# Mutating an antibody interface with CKI1

The starting design was an antibody Fv modelled against a largely helical patch of the histidine kinase CKI1 from Arabidopsis thaliana. However plausible, all structures and binding effects described here were computed rather than measured.

Target sequence: RVLVVDDNFISRKVATGKLKKMGVSEVEQCDSGKEALRLVTEGLTQREEQGSVDKLPFDYIFMDCQMPEMDGYEATREIRKVEKSYGVRTPIIAVSGHDPGSEEARETIQAGMDAFLDKSLNQLANVIREIESK

Starting design: VH: QVQLVQSGAEVKKPGASVKVSCKASGYTFTDYEMHWVRQAPGQGLEWMGYINPSGGRTKYHQNFKDRVTMTRDTSISTAYMELSRLRSDDTAVYYCAREGWTGEYFVAFDIWGQGTTVTVSS VL: DIVMSQSPSSLSASVGDRVTITCKSSQSVLYSSDNKNYLAWYQQKPGKSPKLLIYWASTRESGVPDRFSGSGSGTDFTLTISSLQPEDFATYYCQQWYDHITFGQGTKLEIK

Predicted complex (target, then binder):
């Protein structure tokens, strides 16, 4: 139900552990923006073929901002392009190792991310709660 | 009780493939990643890769990337490891191991299967 | 890969002795965001699968006797058996899971 995207092995594992502590039963991981795009695209294609177009492949995506080749912002932009064809929008939460400056906050919005989360993950529950409240 | 039960010993010729099974019981199979580790006679432990049983996603160590396939069947709580193009130096005991969860954080491998001996001889 | 080097490769000791085994990693396994060392210790008896003893460098797994303790941080780690028992004859492995998974080469402990 949840996808964690981070090229750093331990960051990905720590995020997964915190999600499981919150009660998330299905946590998928991948290590690149390209793989995240592939998983979302394939998931949407499969659901369309099965007539389940109102179901998302993932309920949330936690997208690390800084990754080699395709970073989190680029991956999000590409995912939004694919999702537009299906009329869906997966909640995508930006994850970064530093406080968001006004430039980073604007990049998050421009790429189409729905929230921002520090890699300490101290605010994970609050961010989820805010997204689910509307 | 939480346990992992592996398939029986295999004898193979070079160039063949082997598929080892690992049946989980006593816990929710899809909640924990399953790792595979091998041990050649008289040698140490060598990590081969893992599978996330929930989605079937895998990650392989570079040494095995082009010869190993890890799969699972969630309906019978069973993980599989297939190693192809076997060589005599693939003779080893192959273990499945569950990556543990403390209720807060991941631990290393808290539950291991009993091991499956694979012998490759010409 | 992070290389894990154990020392010694083997040792002999008497029941009741205090035994130490060291493990050095080629890179730090301390994750700064949670301040944990992603280092574990396993015990393996002949013909058996490994058994988890210690994780996060110093946390004992449930059911592991108090005589087993782990210490260290960053790149240098130690497993200590404070009063060796006959059932402690085994091979001991350290393992990191900070960046993928690698094991030390093992330390064989023989009881005199």
């Amino acid at each position: 139900r949840v996808l964690v995207v981070d090229d750093n092995f331990i960051s990905r594992k720590v995020a997964t552990g915190k999600l499981k502590k919150m009660g998330v039963s299905e946590v998928e991981q991948c290590d690149s923006g390209k793989e995240a795009l592939r998983l979302v695209t394939e998931g949407l294609t499969q659901r369309e073929e099965q007539g389940s177009v109102d179901k998302l492949p993932f309920d949330y995506i936690f997208m690390d901002c800084q990754m080699p080749e395709m970073d989190g912002y680029e991956a999000t932009r590409e995912i939004r392009k694919v999702e537009k064809s299906y009329g869906v929008r997966t909640p995508i939460i930006a994850v970064s190792g530093h406080d968001p400056g006004s430039e980073e906050a604007r990049e998050t919005i421009q790429a189409g991310m729905d929230a921002f989360l520090d890699k300490s993950l101290n605010q994970l529950a609050n961010v989820i709660r805010e997204i689910e409240s509307k | 009780q939480v346990q992992l039960v592996q398939s029986g010993a295999e004898v193979k010729k070079p160039g063949a493939s082997v598929k080892v099974s690992c049946k989980a019981s006593g816990y929710t199979f899809t909640d924990y990643e399953m790792h595979w580790v091998r041990q050649a006679p008289g040698q140490g432990l060598e990590w081969m890769g893992y599978i996330n049983p929930s989605g079937g996603r895998t990650k392989y160590h570079q040494n095995f990337k082009d010869r190993v396939t890890m799969t699972r069947d969630t309906s019978i709580s069973t993980a599989y490891m297939e190693l192809s193009r076997l060589r005599s130096d693939d003779t080893a005991v192959y273990y499945c191991a569950r990556e543990g969860w403390t209720g807060e954080y991941f631990v290393a491998f808290d539950i291991w299967g009993q091991g499956t001996t694979v012998t490759v001889s010409s | 890969d992070i290389v894990m080097s154990q020392s010694p490769s083997s040792l002999s000791a008497s029941v009741g002795d205090r035994v130490t085994i060291t493990c050095k990693s080629s890179q730090s396994v301390l994750y700064s965001s949670d301040n944990k060392n992603y280092l574990a210790w396993y015990q393996q008896k002949p013909g058996k699968s490994p058994k988890l003893l210690i994780y996060w460098a110093s946390t004992r797994e449930s059911g592991v006797p108090d005589r087993f303790s782990g210490s260290g941080s960053g790149t240098d780690f130690t497993l200590t058996i404070s009063s060796l028992q006959p059932e402690d004859f085994a091979t001991y492995y350290c393992q990191q899971w900070y960046d993928h998974i690698t094991f030390g080469q093992g330390t064989k402990l023989e009881i005199k």

With residues numbered sequentially along each chain, the light chain covered target Phe9, Ile10, Ser11 and Val14. The third heavy-chain loop, CDR-H3, lay across target Thr16, Gly17 and Lys20, while heavy-chain glutamates formed salt bridges with target Lys13 and Lys21.

## Trial 1: light-chain H100V

Light-chain His100, which rested against target Phe9, became valine. With H100V, binding was expected to stay level with the starting design, which remained the current lead. Valine only grazed Phe9, but heavy-chain Tyr50 now met that ring, perhaps compensating.

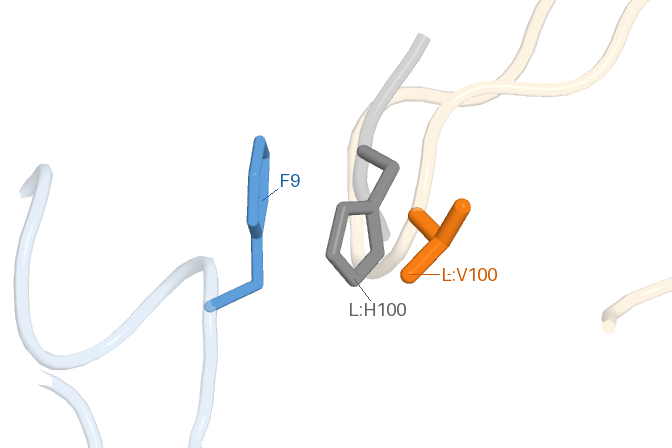
Light-chain H100V beside target Phe9, with the old side chain gray, the new one orange and target residues blue. In every panel, a dashed line is a polar contact in that particular model; a bond that most other predictions lack is treated as absent in the text.

## Trial 2: heavy-chain W101Q

Glutamine replaced heavy-chain Trp101, which covered target Gly17 and Lys20. Predicted affinity stayed about where it was, and the mutation was dropped. Glutamine made no steady contact, though new packing by neighbouring loop residues on target Val14 and Lys18 may have offset the loss.

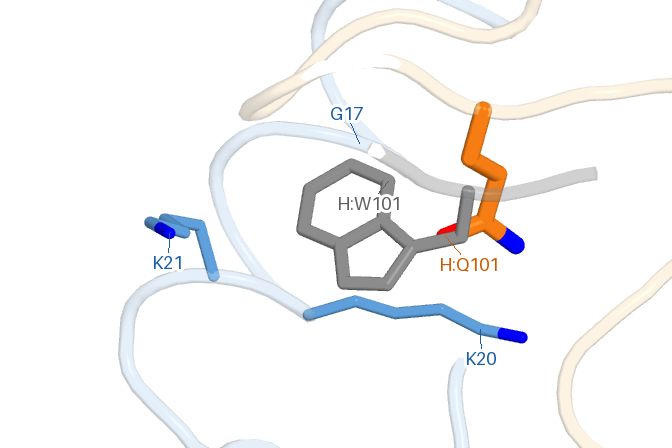
Heavy-chain W101Q with target Gly17, Lys20 and Lys21.

## Trial 3: light-chain H100Y

Light-chain His100, against target Phe9, next became tyrosine. On this prediction, H100Y made binding stronger, and it joined the current lead. Tyrosine kept the Phe9 packing and added a hydrogen bond to target Arg12, so its longer polar reach may have helped in this background.

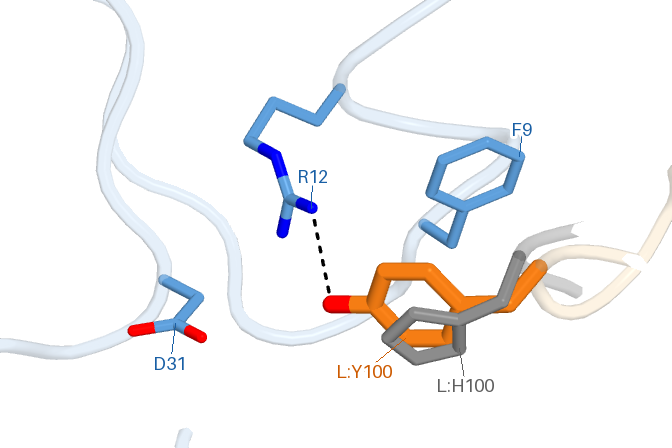
Light-chain H100Y with target Phe9, Arg12 and Asp31.

## Trial 4: heavy-chain E104Q/light-chain D99Y

Heavy-chain Glu104, salt-bridged to target Lys21, became glutamine, while light-chain Asp99, which brushed target Phe9, became tyrosine. Placed in the current lead, the pair shifted predicted binding sharply for the worse and was discarded. No reliable pose emerged. Removing two negative charges from a binder facing a lysine-rich site was a plausible cause, but the trial could not separate the mutations.

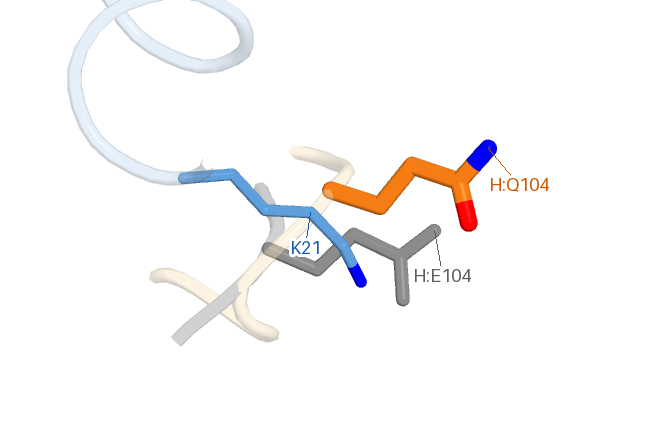
Heavy-chain E104Q with target Lys21.

## Trial 5: heavy-chain F106Q

Heavy-chain Phe106, spanning target Lys13, Thr16, Gly17 and Lys20, became glutamine. Where F106Q was made, computed affinity fell, so phenylalanine stayed. Glutamine hydrogen-bonded to Lys13 but lost the broad packing, and the salt bridge from heavy-chain Glu33 to that lysine also disappeared. A flat ring probably suited the shallow surface formed by glycine and the hydrocarbon stems of the lysines.

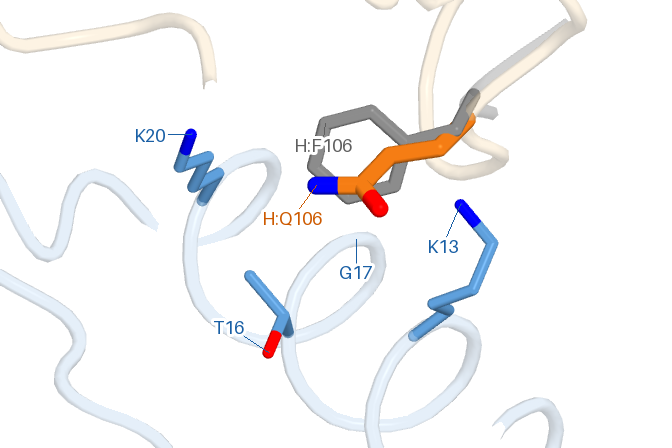
Heavy-chain F106Q with target Lys13, Thr16, Gly17 and Lys20.

## Trial 6: light-chain Y98L

Leucine replaced light-chain Tyr98, which leaned on target Ile10. The variant was expected to bind about as well as the current lead and was not kept. Leucine also touched Ile10, suggesting that this nonpolar contact did not require a ring.

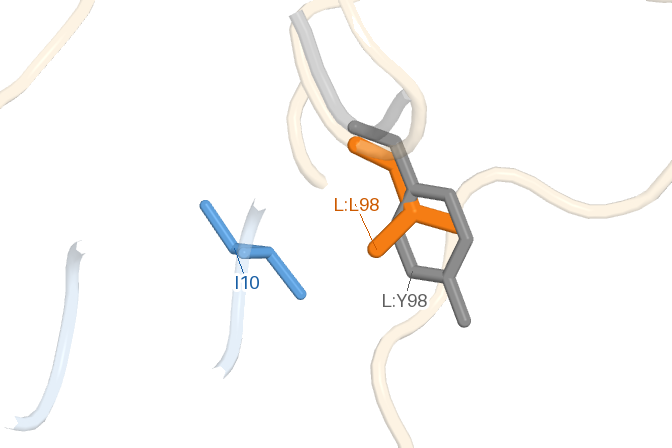
Light-chain Y98L with target Ile10.

## Trial 7: heavy-chain W101Y/light-chain I101Y

Tyrosine replaced both heavy-chain Trp101, over target Gly17 and Lys20, and light-chain Ile101, which had no consistent target contact. Predicted affinity rose, and both mutations were carried forward.

Heavy-chain Tyr101 preserved the packing and hydrogen-bonded to the backbone of target Gly17 and Lys21. Light-chain Tyr101 met target Phe9 and hydrogen-bonded to target Lys13. Heavy-chain Glu104 and Tyr105 also engaged target Lys18. Rings tipped with hydroxyls likely suited these mixed polar and nonpolar surfaces, although neither mutation could be credited alone.

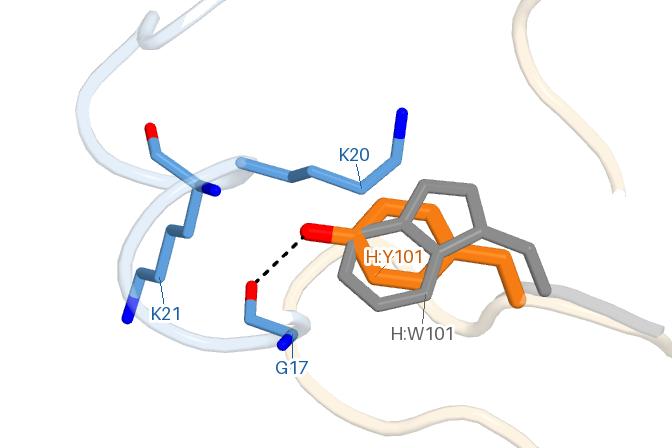
Heavy-chain W101Y with target Gly17, Lys20 and Lys21.

## Trial 8: heavy-chain E33D

Heavy-chain Glu33, salt-bridged to target Lys13, was shortened to aspartate. E33D left modelled binding roughly unchanged and was set aside. The shorter acid still reached Lys13, which probably explained the tolerance.

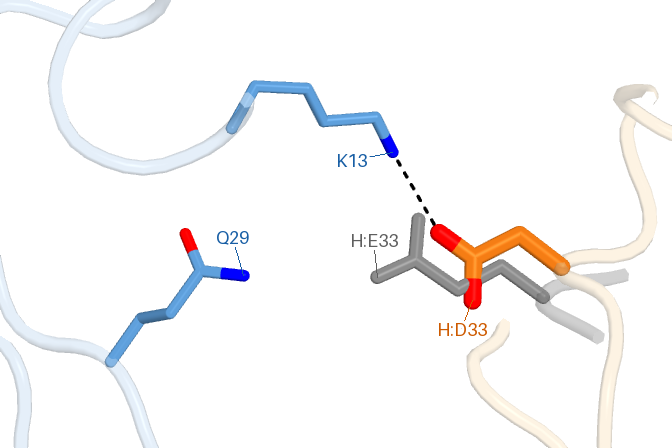
Heavy-chain E33D with target Lys13 and Gln29.

## Trial 9: heavy-chain E104Q

Heavy-chain Glu104, now bridging target Lys18 and Lys21, became glutamine as a single mutation. Predicted affinity dropped, and glutamate was retained. Glutamine lay against both lysines but lost the salt bridges and a backbone hydrogen bond to Lys18. Since the two side chains are similar in size, charge was the likely difference.

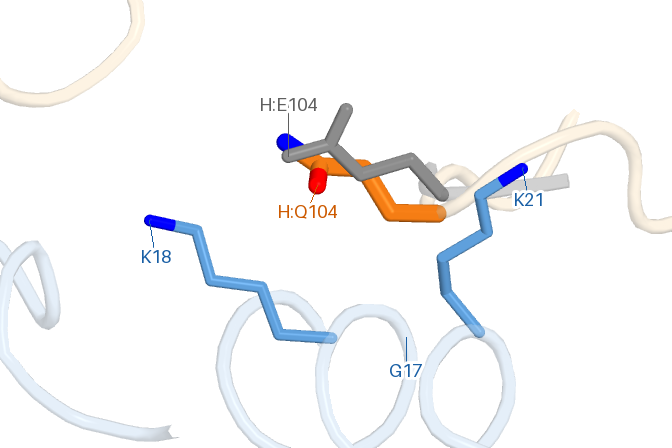
Heavy-chain E104Q with target Gly17, Lys18 and Lys21.

## Trial 10: heavy-chain E33F

Phenylalanine replaced heavy-chain Glu33, a charged partner of target Lys13. Binding was expected to remain level, and the current lead stood. The ring only skimmed target Lys13 and Gln29, while light-chain Tyr98 gained a backbone hydrogen bond to target Ile10. This salt bridge therefore appeared dispensable.

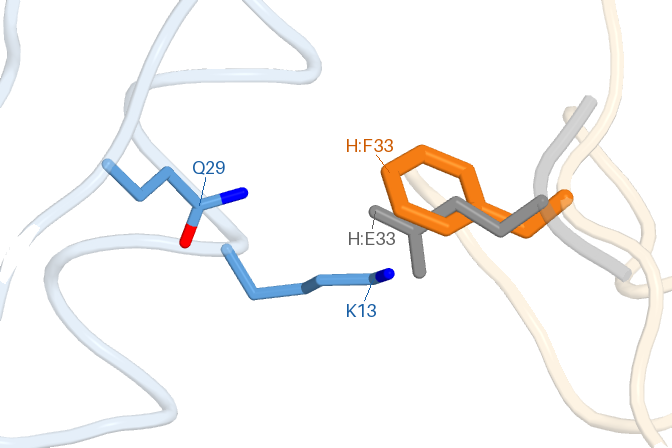
Heavy-chain E33F with target Lys13 and Gln29.

## Trial 11: heavy-chain E33Y

Heavy-chain Glu33, still paired with target Lys13, then became tyrosine. With E33Y, computed affinity rose, and the variant became the current lead. Tyrosine made only glancing contact with target Lys13, Thr16 and Gln29. The backbone bond from light-chain Tyr98 to target Ile10 appeared again, but phenylalanine had produced it too, so the contacts did not explain the gain.

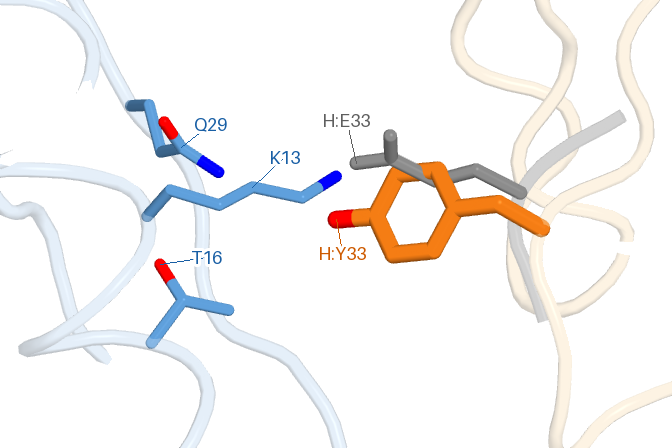
Heavy-chain E33Y with target Lys13, Thr16 and Gln29.

## Trial 12: heavy-chain D31Y

Heavy-chain Asp31, whose backbone hydrogen-bonded to target Lys20, became tyrosine. On this prediction, binding was little different, and aspartate stayed. The bond survived, as backbone contacts often do, and added packing against Lys20 brought no evident benefit.

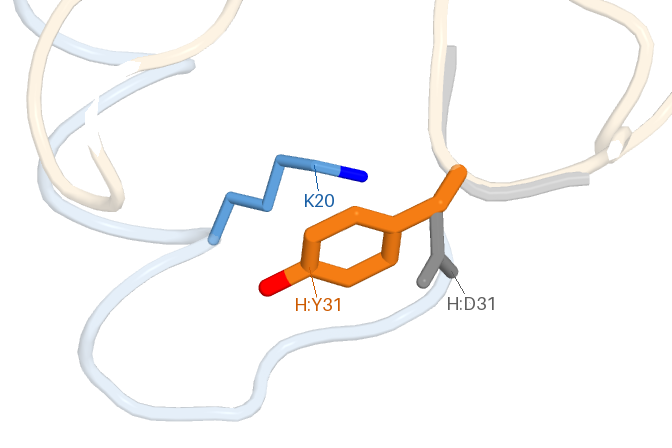
Heavy-chain D31Y with target Lys20.

## Trial 13: heavy-chain E99R

Arginine replaced heavy-chain Glu99, which formed a salt bridge with target Lys13. Placed in the current lead, E99R made predicted binding far weaker and was rejected. The pose was too uncertain to interpret, but turning the lysine's remaining acidic partner into a bulky positive residue probably introduced repulsion.

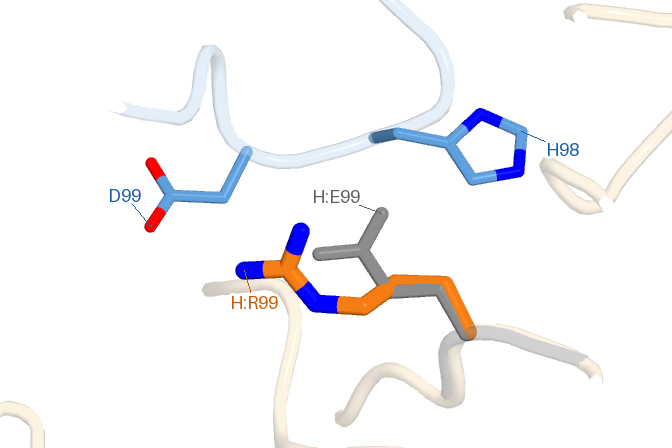
Heavy-chain E99R, with the old binder laid onto the new pose and target His98 and Asp99 drawn.

## Trial 14: light-chain Y100N

Light-chain Tyr100, touching target Phe9 and hydrogen-bonded to target Arg12, became asparagine. Modelled affinity was roughly preserved, and the current lead kept tyrosine. Asparagine scarcely reached Phe9 and lost the Arg12 bond. Those contacts may have mattered less now that light-chain Tyr101 also covered Phe9.

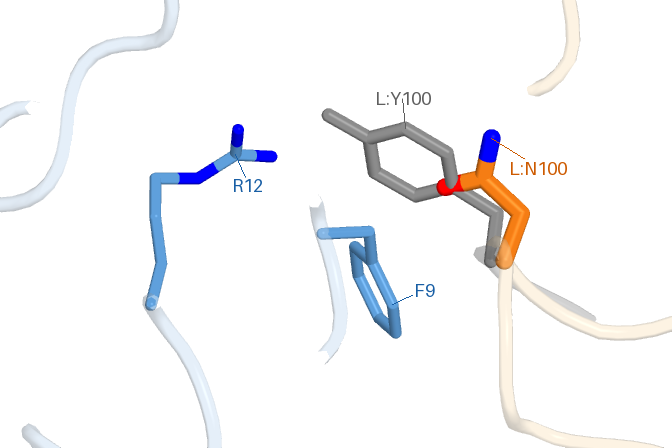
Light-chain Y100N with target Phe9 and Arg12.

## Heavy-chain E33Y/W101Y with light-chain H100Y/I101Y

The variant from trial 11, carrying these four mutations, ranked best overall. It had a confidently modelled interface and was predicted to bind far better than the start.

Final design: VH: QVQLVQSGAEVKKPGASVKVSCKASGYTFTDYYMHWVRQAPGQGLEWMGYINPSGGRTKYHQNFKDRVTMTRDTSISTAYMELSRLRSDDTAVYYCAREGYTGEYFVAFDIWGQGTTVTVSS VL: DIVMSQSPSSLSASVGDRVTITCKSSQSVLYSSDNKNYLAWYQQKPGKSPKLLIYWASTRESGVPDRFSGSGSGTDFTLTISSLQPEDFATYYCQQWYDYYTFGQGTKLEIK

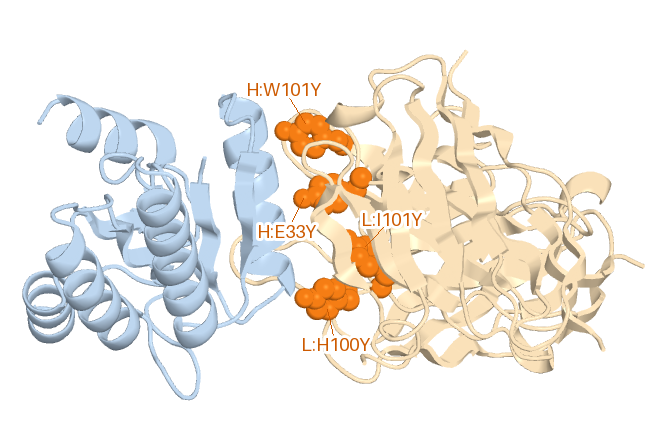
The whole final complex, with the target pale blue, the binder pale orange and side chains that differ from the start as orange spheres.

## What CKI1 wants from a binder

The predictions favored acids facing the target's lysines: heavy-chain Glu99 against Lys13, and heavy-chain Glu104 against Lys18 and Lys21. They also favored aromatic cover over target Gly17 and Lys20, especially from heavy-chain Phe106. Tyrosines at position 101 of both chains, tested together, combined packing with hydrogen bonds, and tyrosine was preferred at heavy-chain position 33 for reasons that remained unclear.

Light-chain tyrosines covered target Phe9 and Ile10, although position 98 tolerated leucine and position 100 eventually tolerated asparagine. The changes to avoid, on these predictions, all lay in the heavy chain: reversing the charge at 99, neutralizing 104, or trading the ring at 106 for a flexible polar side chain.